# Reshaping an antibody Fv on a Streptomyces acyl carrier protein

The starting antibody covered a strongly charged face of the target, an acyl carrier protein from Streptomyces. One helix offered Glu4, Ala7, Thr8, Ala11, Phe12 and Arg15; another offered Arg44, Glu47, Arg48, Thr49 and Phe50. A loop with Gly51, Phe52 and Glu53 adjoined them, and Asp78 and Ala80 lay near the C-terminus. Acidic, basic and greasy patches sat close together, so each binder side chain had to suit its immediate neighbors.

Target: MRAEAAATIRAFLARRFPDETVEDGQDIFATGLATSLFTMELVRFVERTFGFEVPDRELQMSSFRSIDAMADLVVRMDTASATG

Starting design: VH: QVQLVQSGGEVKKPGASVKVSCKASGYRSNIAGASWVRQAPGQGLEWMGWIFRLDGETNYEQKFQGRVTMTTDTSTGTAYMELRSLTSDDTAVYYCARATMYYLGGKPGVLIRVWGQGTTVTVSS VL: DIQLTQSPDSLAVSLGERATINCKSSQSLYHEFLGTNLLAWYQQKPGQPPKLLIYWASTRESGVPDRFSGSGSGTDFTLTISSLQAEDVAVYYCQQSYSSTATFGGGTKVDIK

Predicted complex (target, then binder):
């Protein structure tokens, strides 16, 4: 799941920014790659791709800051049952 | 850990309709879409279609166009599949599923990932 | 539409021996942006829903035993069970995840010889 999520998100970013190399841990807001309009597109992409609605508590920069952060979000949503 | 829980089995007469519900167990995630697959007794898996909840986009297999309606209830996070004008050929187990949808340009590829327990629909005259 | 043809329709294999199932697609399942083939394998035991075993032709889903492996590319794919166990008696299906109309193979029944 996580590796698949990271690869799919990486592919989306590569298609959107074909001249950029985005590392999995790279902060896409700090480097100026992500605008506010793109952030909405990114949230939409994650929801449509992985089949969950992003809850309000996850609609924040830290959840979408990098490929790794979004992959971790996907894992949290897939395993969000109360196991702890 | 997260499971898809479907409504109970149903017995129907020819010409009736059936509506099957599907909801994720666990309070932390809502289904943003659902895929539906059926399996007649002793037969293989037959994809029926999918729905994406947030915009209501649907994609139905041509065989079911005009007879199937897939919907969601945003307030409960429940997905529904209604099949109308039932015949005995519609006797099957109906599965809902959550899929990964590869939106990487054009129409998405669909990977069925998590399956519900199935709902048996029996159509007898 | 993409057609998937599984072979054989059924096979019987002795415990501990290798089982091999083939799936052939009417068109290539290679996805350029993902760099992989979008073919999945499912196991279905009687009275149960299908369970995802392999996706992207060769990637095992979490919790799937190492004896299950997938291989192949383009149009030709193989599921291998390296050492068949009693609990592996099931019907196995391939599914293409390349297009928006999910297509399944006809299934392969695996039994103990």
């Amino acid at each position: 799941m996580r590796a698949e999520a990271a690869a799919t998100i990486r592919a989306f970013l590569a298609r959107r920014f074909p001249d950029e190399t985005v590392e999995d841990g790279q902060d896409i807001f700090a480097t100026g790659l992500a605008t506010s309009l793109f952030t909405m597109e990114l949230v939409r992409f994650v929801e449509r791709t992985f089949g969950f609605e992003v809850p309000d508590r996850e609609l924040q920069m830290s959840s979408f800051r990098s490929i790794d952060a979004m992959a971790d979000l996907v894992v949290r949503m897939d395993t969000a049952s109360a196991t702890g | 850990q997260v499971q898809l829980v479907q409504s109970g089995g149903e017995v129907k007469k020819p010409g009736a309709s059936v509506k099957v519900s599907c909801k994720a167990s666990g309070y932390r995630s809502n289904i943003a879409g659902a895929s539906w697959v059926r399996q007649a007794p002793g037969q293989g898996l037959e994809w029926m279609g999918w729905i994406f909840r947030l915009d209501g986009e649907t994609n139905y297999e041509q065989k079911f166009q005009g007879r199937v309606t897939m919907t969601t209830d945003t307030s409960t996070g429940t997905a529904y599949m209604e099949l109308r004008s039932l015949t005995s050929d519609d006797t099957a187990v109906y599965y809902c599923a959550r899929a990964t949808m590869y939106y990487l340009g054009g129409k998405p590829g669909v990977l069925i990932r998590v399956w519900g327990q199935g709902t048996t629909v029996t159509v007898s005259s | 539409d993409i057609q998937l043809t599984q072979s054989p329709d059924s096979l019987a294999v002795s415990l501990g021996e290798r089982a091999t199932i083939n799936c052939k697609s009417s068109q290539s399942l290679y996805h350029e942006f993902l760099g992989t083939n979008l073919l999945a394998w499912y196991q279905q035991k009687p009275g149960q829903p299908p369970k995802l075993l392999i996706y992207w032709a060769s990637t095992r889903e979490s919790g799937v035993p190492d004896r299950f492996s997938g291989s192949g590319s383009g149009t030709d794919f193989t599921l291998t069970i390296s050492s068949l166990q009693a609990e592996d008696v099931a019907v196995y299906y391939c599914q293409q995840s390349y297009s928006s109309t999910a297509t399944f193979g006809g299934g392969t029944k695996v039994d103990i010889k």

Binder residues carry the prefix H: (heavy chain) or L: (light chain); residues without a prefix belong to the target. Numbering runs sequentially along each chain shown, not by an antibody scheme. No experiment has tested any of these effects: structures and outcomes alike are computed predictions.

At the outset, H:Arg98 paired with Asp78, H:Arg53 with Glu53, H:Asp55 with Arg44 and Arg48, and H:Arg113 with Glu4. H:Tyr102 hydrogen-bonded to Glu4, while H:Leu104 lay against Ala11 and Phe12.

## H:Phe52→Gln

This edit in CDR-H2 was predicted to bind better than the starting design, and it became the template. H:Phe52 had rested on Glu47 and Arg48. H:Gln52 kept the contact with Arg48 and added a side-chain hydrogen bond to that residue's backbone. A polar side chain probably suited this charged patch better than an aromatic ring, even though H:Glu57 lost its salt bridge with Arg48.

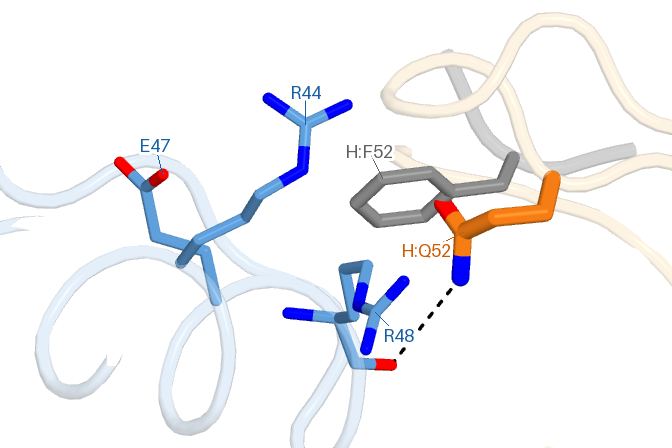
Close-up of H:Phe52→Gln, with the old side chain in gray, the new one in orange and target residues Arg44, Glu47 and Arg48 in blue. Each close-up shows one of several predicted models, with close polar atoms joined by dashes; a bond that most other predictions lack is treated as absent in the text.

## H:Ala34→Val

The predicted effect of this CDR-H1 edit was positive, and valine was carried forward. Neither side chain had a steady target contact, so any benefit was indirect. Elsewhere the changes were mixed: H:Glu57 regained its salt bridge with Arg48, but H:Arg53 lost its own with Glu53. The contacts do not explain the gain.

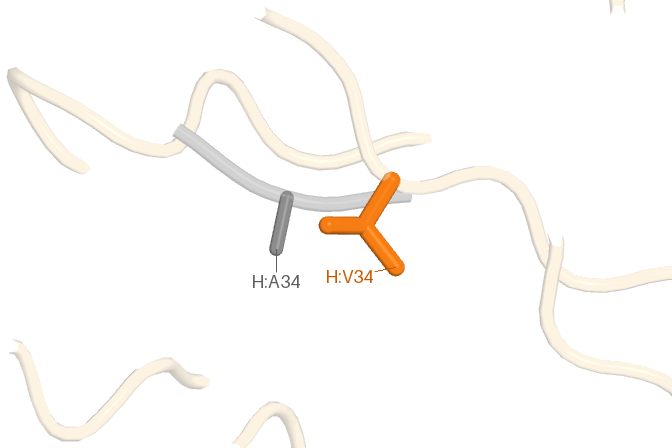
Close-up of H:Ala34→Val, where no target residue is close enough to be drawn.

## H:Arg113→Lys with L:Leu34→Val

Together, these edits in CDR-H3 and CDR-L1 underperformed the template by a large margin in silico, so neither was kept. H:Arg113 had formed a salt bridge with Glu4, and L:Leu34 had packed against Ala11. The model could not place the new complex reliably, leaving no trustworthy contacts to compare. Lysine keeps the positive charge and valine stays greasy, so gross chemistry does not account for the drop, nor can either edit be singled out.

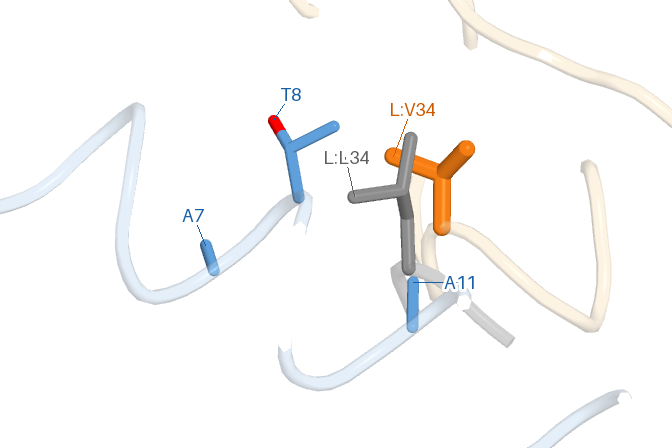
Close-up of L:Leu34→Val, laid onto the earlier design's pose, with target residues Ala7, Thr8 and Ala11.

## L:Phe33→Tyr

This CDR-L1 edit was predicted to make essentially no difference, and the template kept phenylalanine. Both aromatic rings lay against Ala11, Ala14 and Arg15. The added hydroxyl found no recorded partner, which fits the level result. The pose shifted slightly elsewhere, with H:Ala32 gaining contact with Gly51 as H:Leu54 lost Phe52.

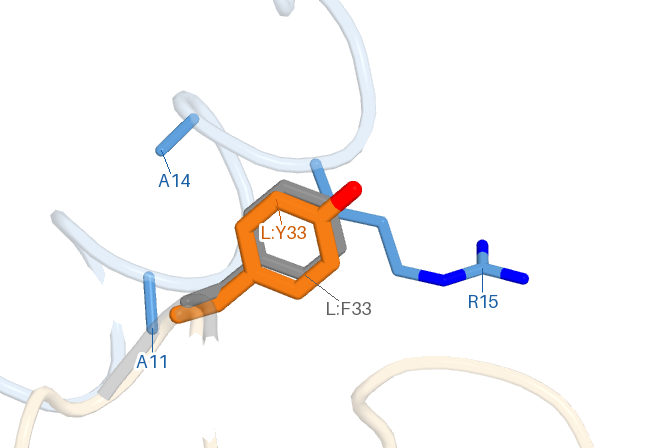
Close-up of L:Phe33→Tyr, with target residues Ala11, Ala14 and Arg15.

## H:Tyr27→Gln with L:Phe33→Ile

This pair was predicted to be about level with the template, which stayed unchanged. H:Tyr27, in CDR-H1, had touched Ala82, and H:Gln27 had no steady contact. L:Ile33 kept only a slight hold on Ala11 and Arg15. Those losses may have been offset by new backbone hydrogen bonds from H:Asn30 to Glu53 and from H:Ala32 to Gly51, though H:Glu57 also lost its salt bridge with Arg48.

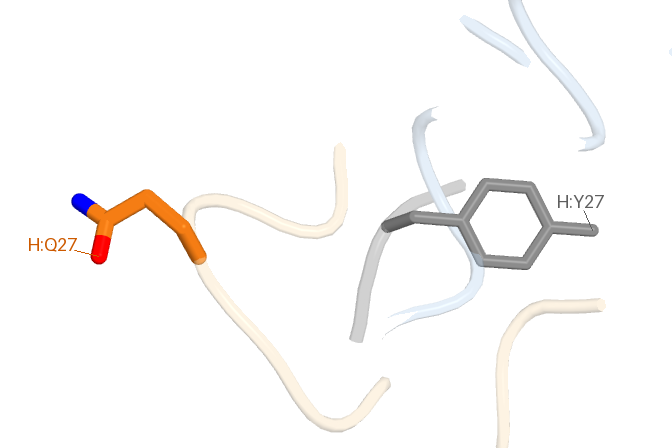
Close-up of H:Tyr27→Gln, with the old binder laid onto the new pose and no target residue close enough to be drawn.

## H:Ser29→Phe with L:Phe33→Asp

The combination outperformed the template in silico, and both edits were carried forward. H:Ser29, in CDR-H1, had made no steady contact, whereas H:Phe29 packed against Phe52 and Met77. L:Asp33 gave up Ala11 and Ala14 but formed a salt bridge with Arg15. Greasy contact on one side and opposite charge on the other both look favorable, but the two contributions were not separated.

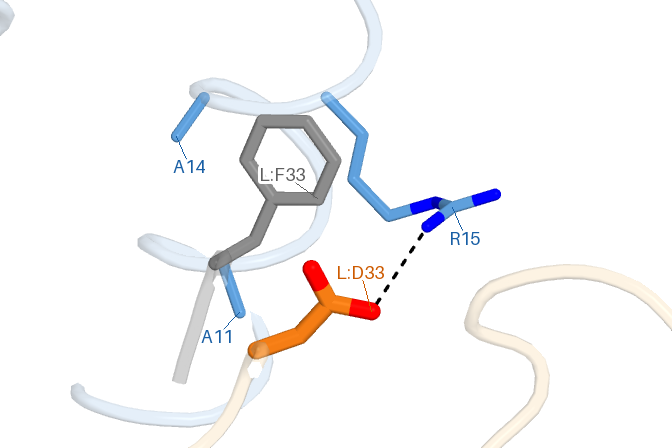
Close-up of L:Phe33→Asp, with target residues Ala11, Ala14 and Arg15.

## H:Arg98→Lys with H:Ala99→Pro

These neighboring CDR-H3 edits were predicted to bind far worse, and the template was retained. H:Arg98 had held Asp78 through a salt bridge, while H:Ala99 had only grazed Thr49, Phe50 and Gly51. No dependable placement emerged for the new complex. Lysine could still carry the charge and proline is a rigid residue, so a disturbed loop is possible, but the pair does not show which edit did the harm.

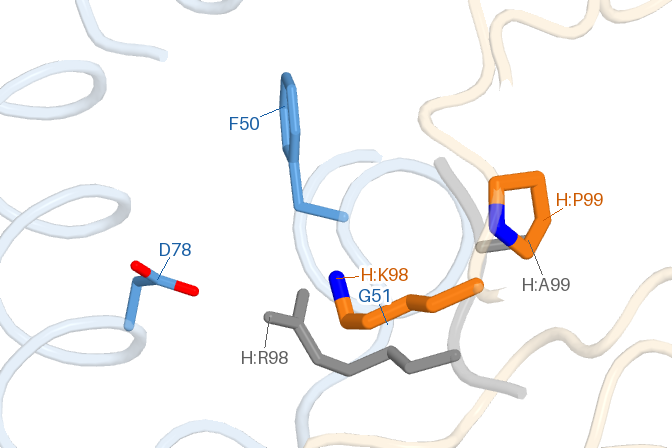
Close-up of H:Arg98→Lys and H:Ala99→Pro, with target residues Phe50, Gly51 and Asp78.

## H:Tyr102→Phe

Removing this one CDR-H3 hydroxyl had a large negative predicted effect, and tyrosine stayed in the template. H:Tyr102 had hydrogen-bonded to Glu4 and packed against Thr8. Phenylalanine keeps the ring but cannot make that hydrogen bond, the likeliest reason for the fall. The modelled complex was too uncertain to show what replaced it.

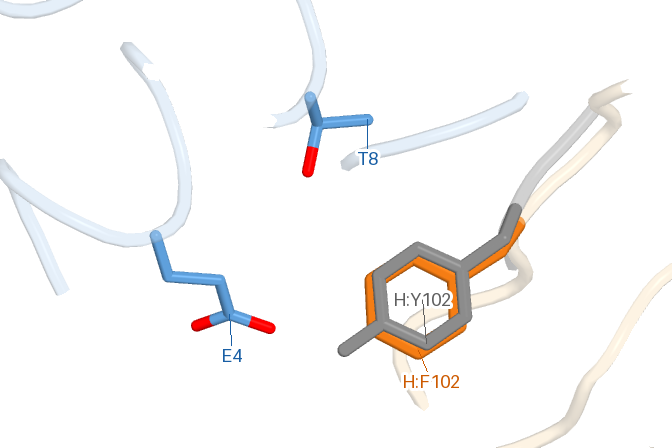
Close-up of H:Tyr102→Phe, with target residues Glu4 and Thr8.

## H:Arg98→Phe

Here too the design was predicted to bind far worse, and H:Arg98 remained. The arginine's salt bridge with Asp78 disappeared, and H:Phe98 found no steady contact of its own. An uncharged ring cannot pair with an acid, which probably explains much of the loss. The pose also shifted: H:Glu57 regained Arg48, but H:Ala32 lost its backbone hydrogen bond with Gly51.

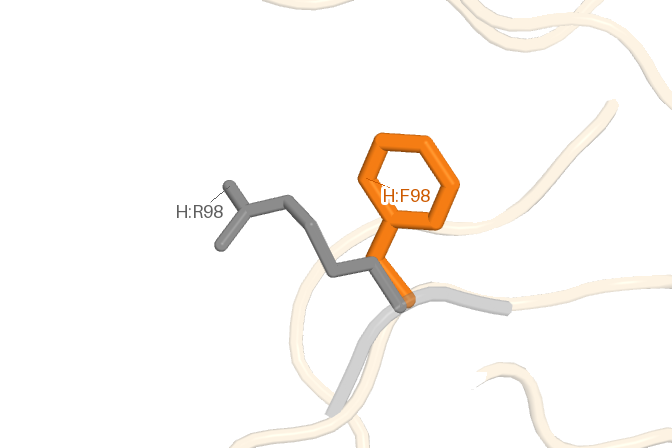
Close-up of H:Arg98→Phe, with the old binder laid onto the new pose and no target residue close enough to be drawn.

## H:Glu57→Lys with H:Tyr103→Phe and L:Leu34→Phe

This triple edit fell far below the template in silico, and none of it was adopted. H:Glu57, in CDR-H2, had no steady contact in the template, H:Tyr103 lay against Phe45 and Arg48, and L:Leu34 touched Thr8. The new pose was not reliable. Lysine would bring positive charge towards the region where H:Glu57 had earlier paired with Arg48, a plausible liability, but the three effects cannot be untangled.

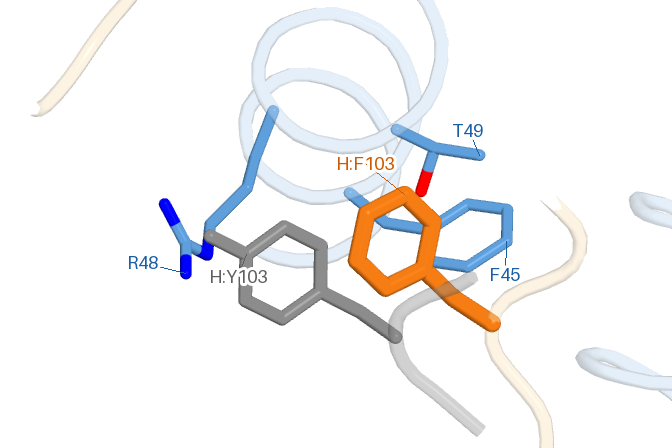
Close-up of H:Tyr103→Phe, with target residues Phe45, Arg48 and Thr49.

## H:Ala99→Val

This small CDR-H3 enlargement was predicted to bind better, and valine entered the template. Both side chains made the same marginal contact with Thr49, Phe50 and Gly51. The recorded contacts therefore offer no explanation for the improvement.

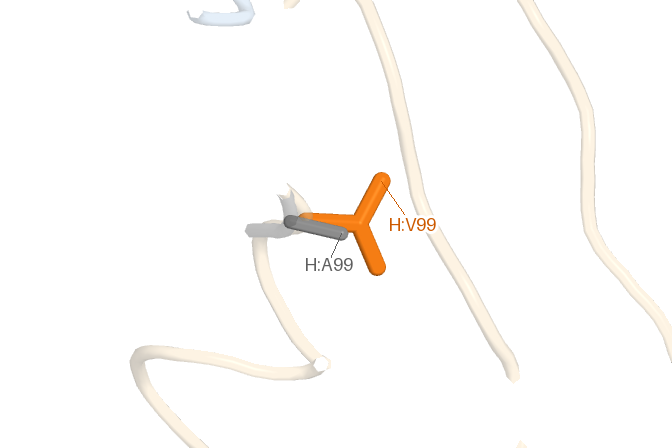
Close-up of H:Ala99→Val, where no target residue is close enough to be drawn.

## H:Ala32→Pro with L:His31→Asn

The predicted effect of this pair was negative, so the template did not change. H:Pro32 still packed against Gly51 and Phe52 but lost the backbone hydrogen bond that H:Ala32 had made with Gly51. L:His31 and L:Asn31 both lacked steady contact. Other losses, including H:Leu104 against Arg15, accompanied the drop, but its cause was not isolated.

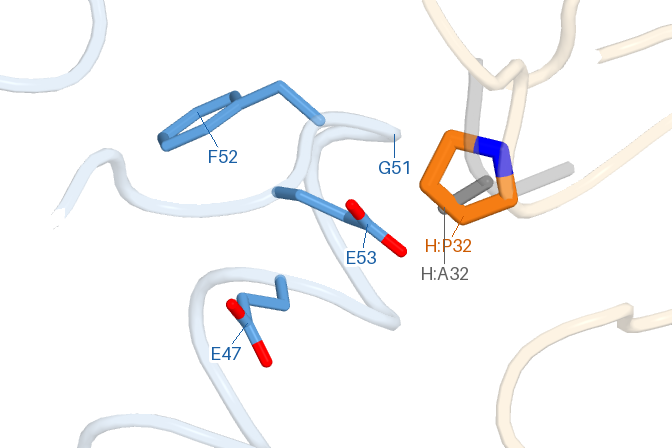
Close-up of H:Ala32→Pro, with target residues Glu47, Gly51, Phe52 and Glu53.

## H:Ala32→Pro with H:Gly33→Ala and H:Gly56→Asn

This grouping was predicted to bind better than the template, and all three edits were carried forward. H:Pro32 again kept Gly51 and Phe52 while losing the backbone hydrogen bond, so that loss alone does not rule out a gain. H:Ala33 and H:Asn56 had no steady contacts. Nearby, H:Leu54 gained a backbone hydrogen bond to Arg44 and H:Asp55 packed on Arg48, which may have helped; no single edit earns the credit.

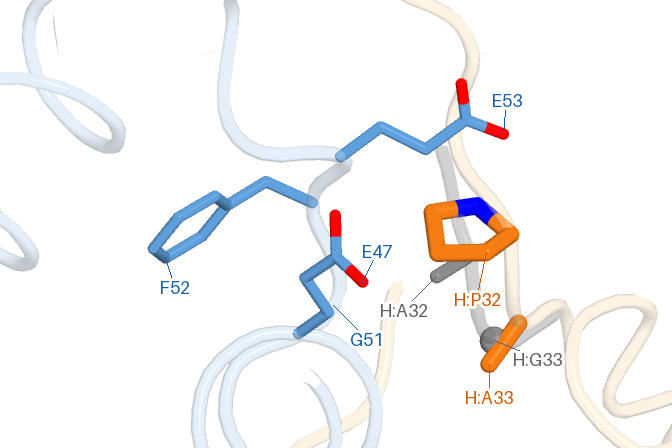
Close-up of H:Ala32→Pro and H:Gly33→Ala, with target residues Glu47, Gly51, Phe52 and Glu53.

## H:Gly26→Leu

The result was predicted to be on a par with the template, which kept glycine. H:Gly26, in CDR-H1, had brushed Ser81, Ala82 and Thr83; H:Leu26 packed on Ala80 instead. Extra greasy contact with one small alanine apparently added little.

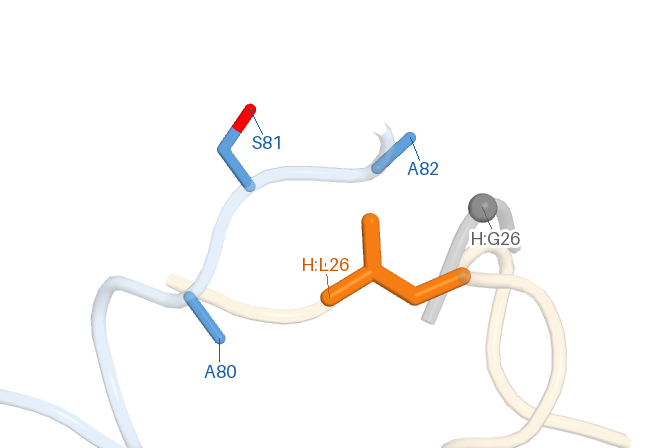
Close-up of H:Gly26→Leu, with target residues Ala80, Ser81 and Ala82.

## H:Gly26→Val with H:Met101→Leu and H:Leu104→Phe

This design was predicted to bind worse, and the template stood. H:Val26 gained Ala80, but H:Leu101 kept only one of the two backbone hydrogen bonds linking H:Met101 to Thr49. H:Phe104 reached Thr8, Ala11 and Phe12 while losing Arg15 and Phe45. The bulkier ring may have fitted this pocket less well, though the shared result cannot prove it.

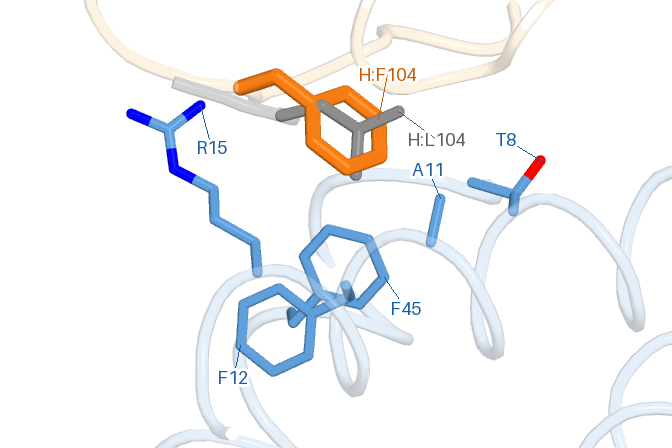
Close-up of H:Leu104→Phe, with target residues Thr8, Ala11, Phe12, Arg15 and Phe45.

## The best design overall

The best design was the one that introduced H:Pro32, H:Ala33 and H:Asn56, on top of H:Gln52, H:Val34, H:Phe29, L:Asp33 and H:Val99. It was predicted to bind far better than the starting design.

Best design: VH: QVQLVQSGGEVKKPGASVKVSCKASGYRFNIPAVSWVRQAPGQGLEWMGWIQRLDNETNYEQKFQGRVTMTTDTSTGTAYMELRSLTSDDTAVYYCARVTMYYLGGKPGVLIRVWGQGTTVTVSS VL: DIQLTQSPDSLAVSLGERATINCKSSQSLYHEDLGTNLLAWYQQKPGQPPKLLIYWASTRESGVPDRFSGSGSGTDFTLTISSLQAEDVAVYYCQQSYSSTATFGGGTKVDIK

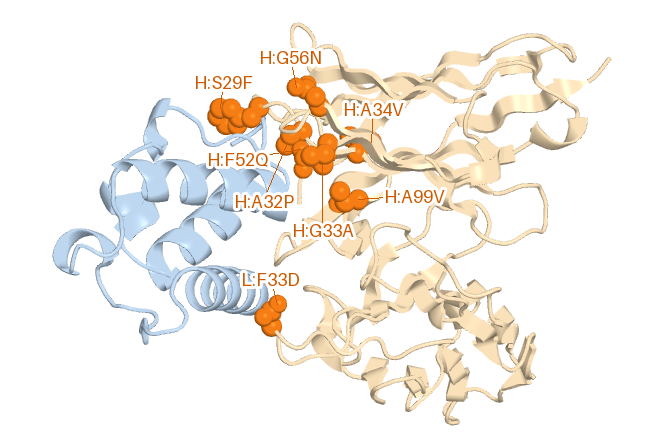
The whole final complex, with the target in pale blue, the binder in pale orange and the side chains that differ from the start as orange spheres.

## What this target wants from a binder

The predictions favor matching charge first. H:Arg98 should stay arginine opposite Asp78: phenylalanine alone was heavily penalized, and lysine failed alongside proline. H:Tyr102 needs its hydroxyl for Glu4. H:Arg113 also pairs with Glu4, but its need for arginine was tested only in company.

Near Arg48, polar H:Gln52 was favored over phenylalanine, and acidic H:Asp55 is worth keeping. At L:33, aromatic residues were interchangeable; aspartate opposite Arg15 looks promising, though it arrived with H:Phe29, whose greasy ring suits Pro55 and Met77. H:Leu104 fits among Ala11, Phe12, Arg15 and Phe45, and a larger ring there is a doubtful choice.

The predictions advise against removing charge opposite Asp78 or the hydroxyl facing Glu4, and urge caution about adding positive charge near Arg44 and Arg48. H:Val34 and H:Val99 were favored without a contact-based reason, while H:Pro32 depended on its companions.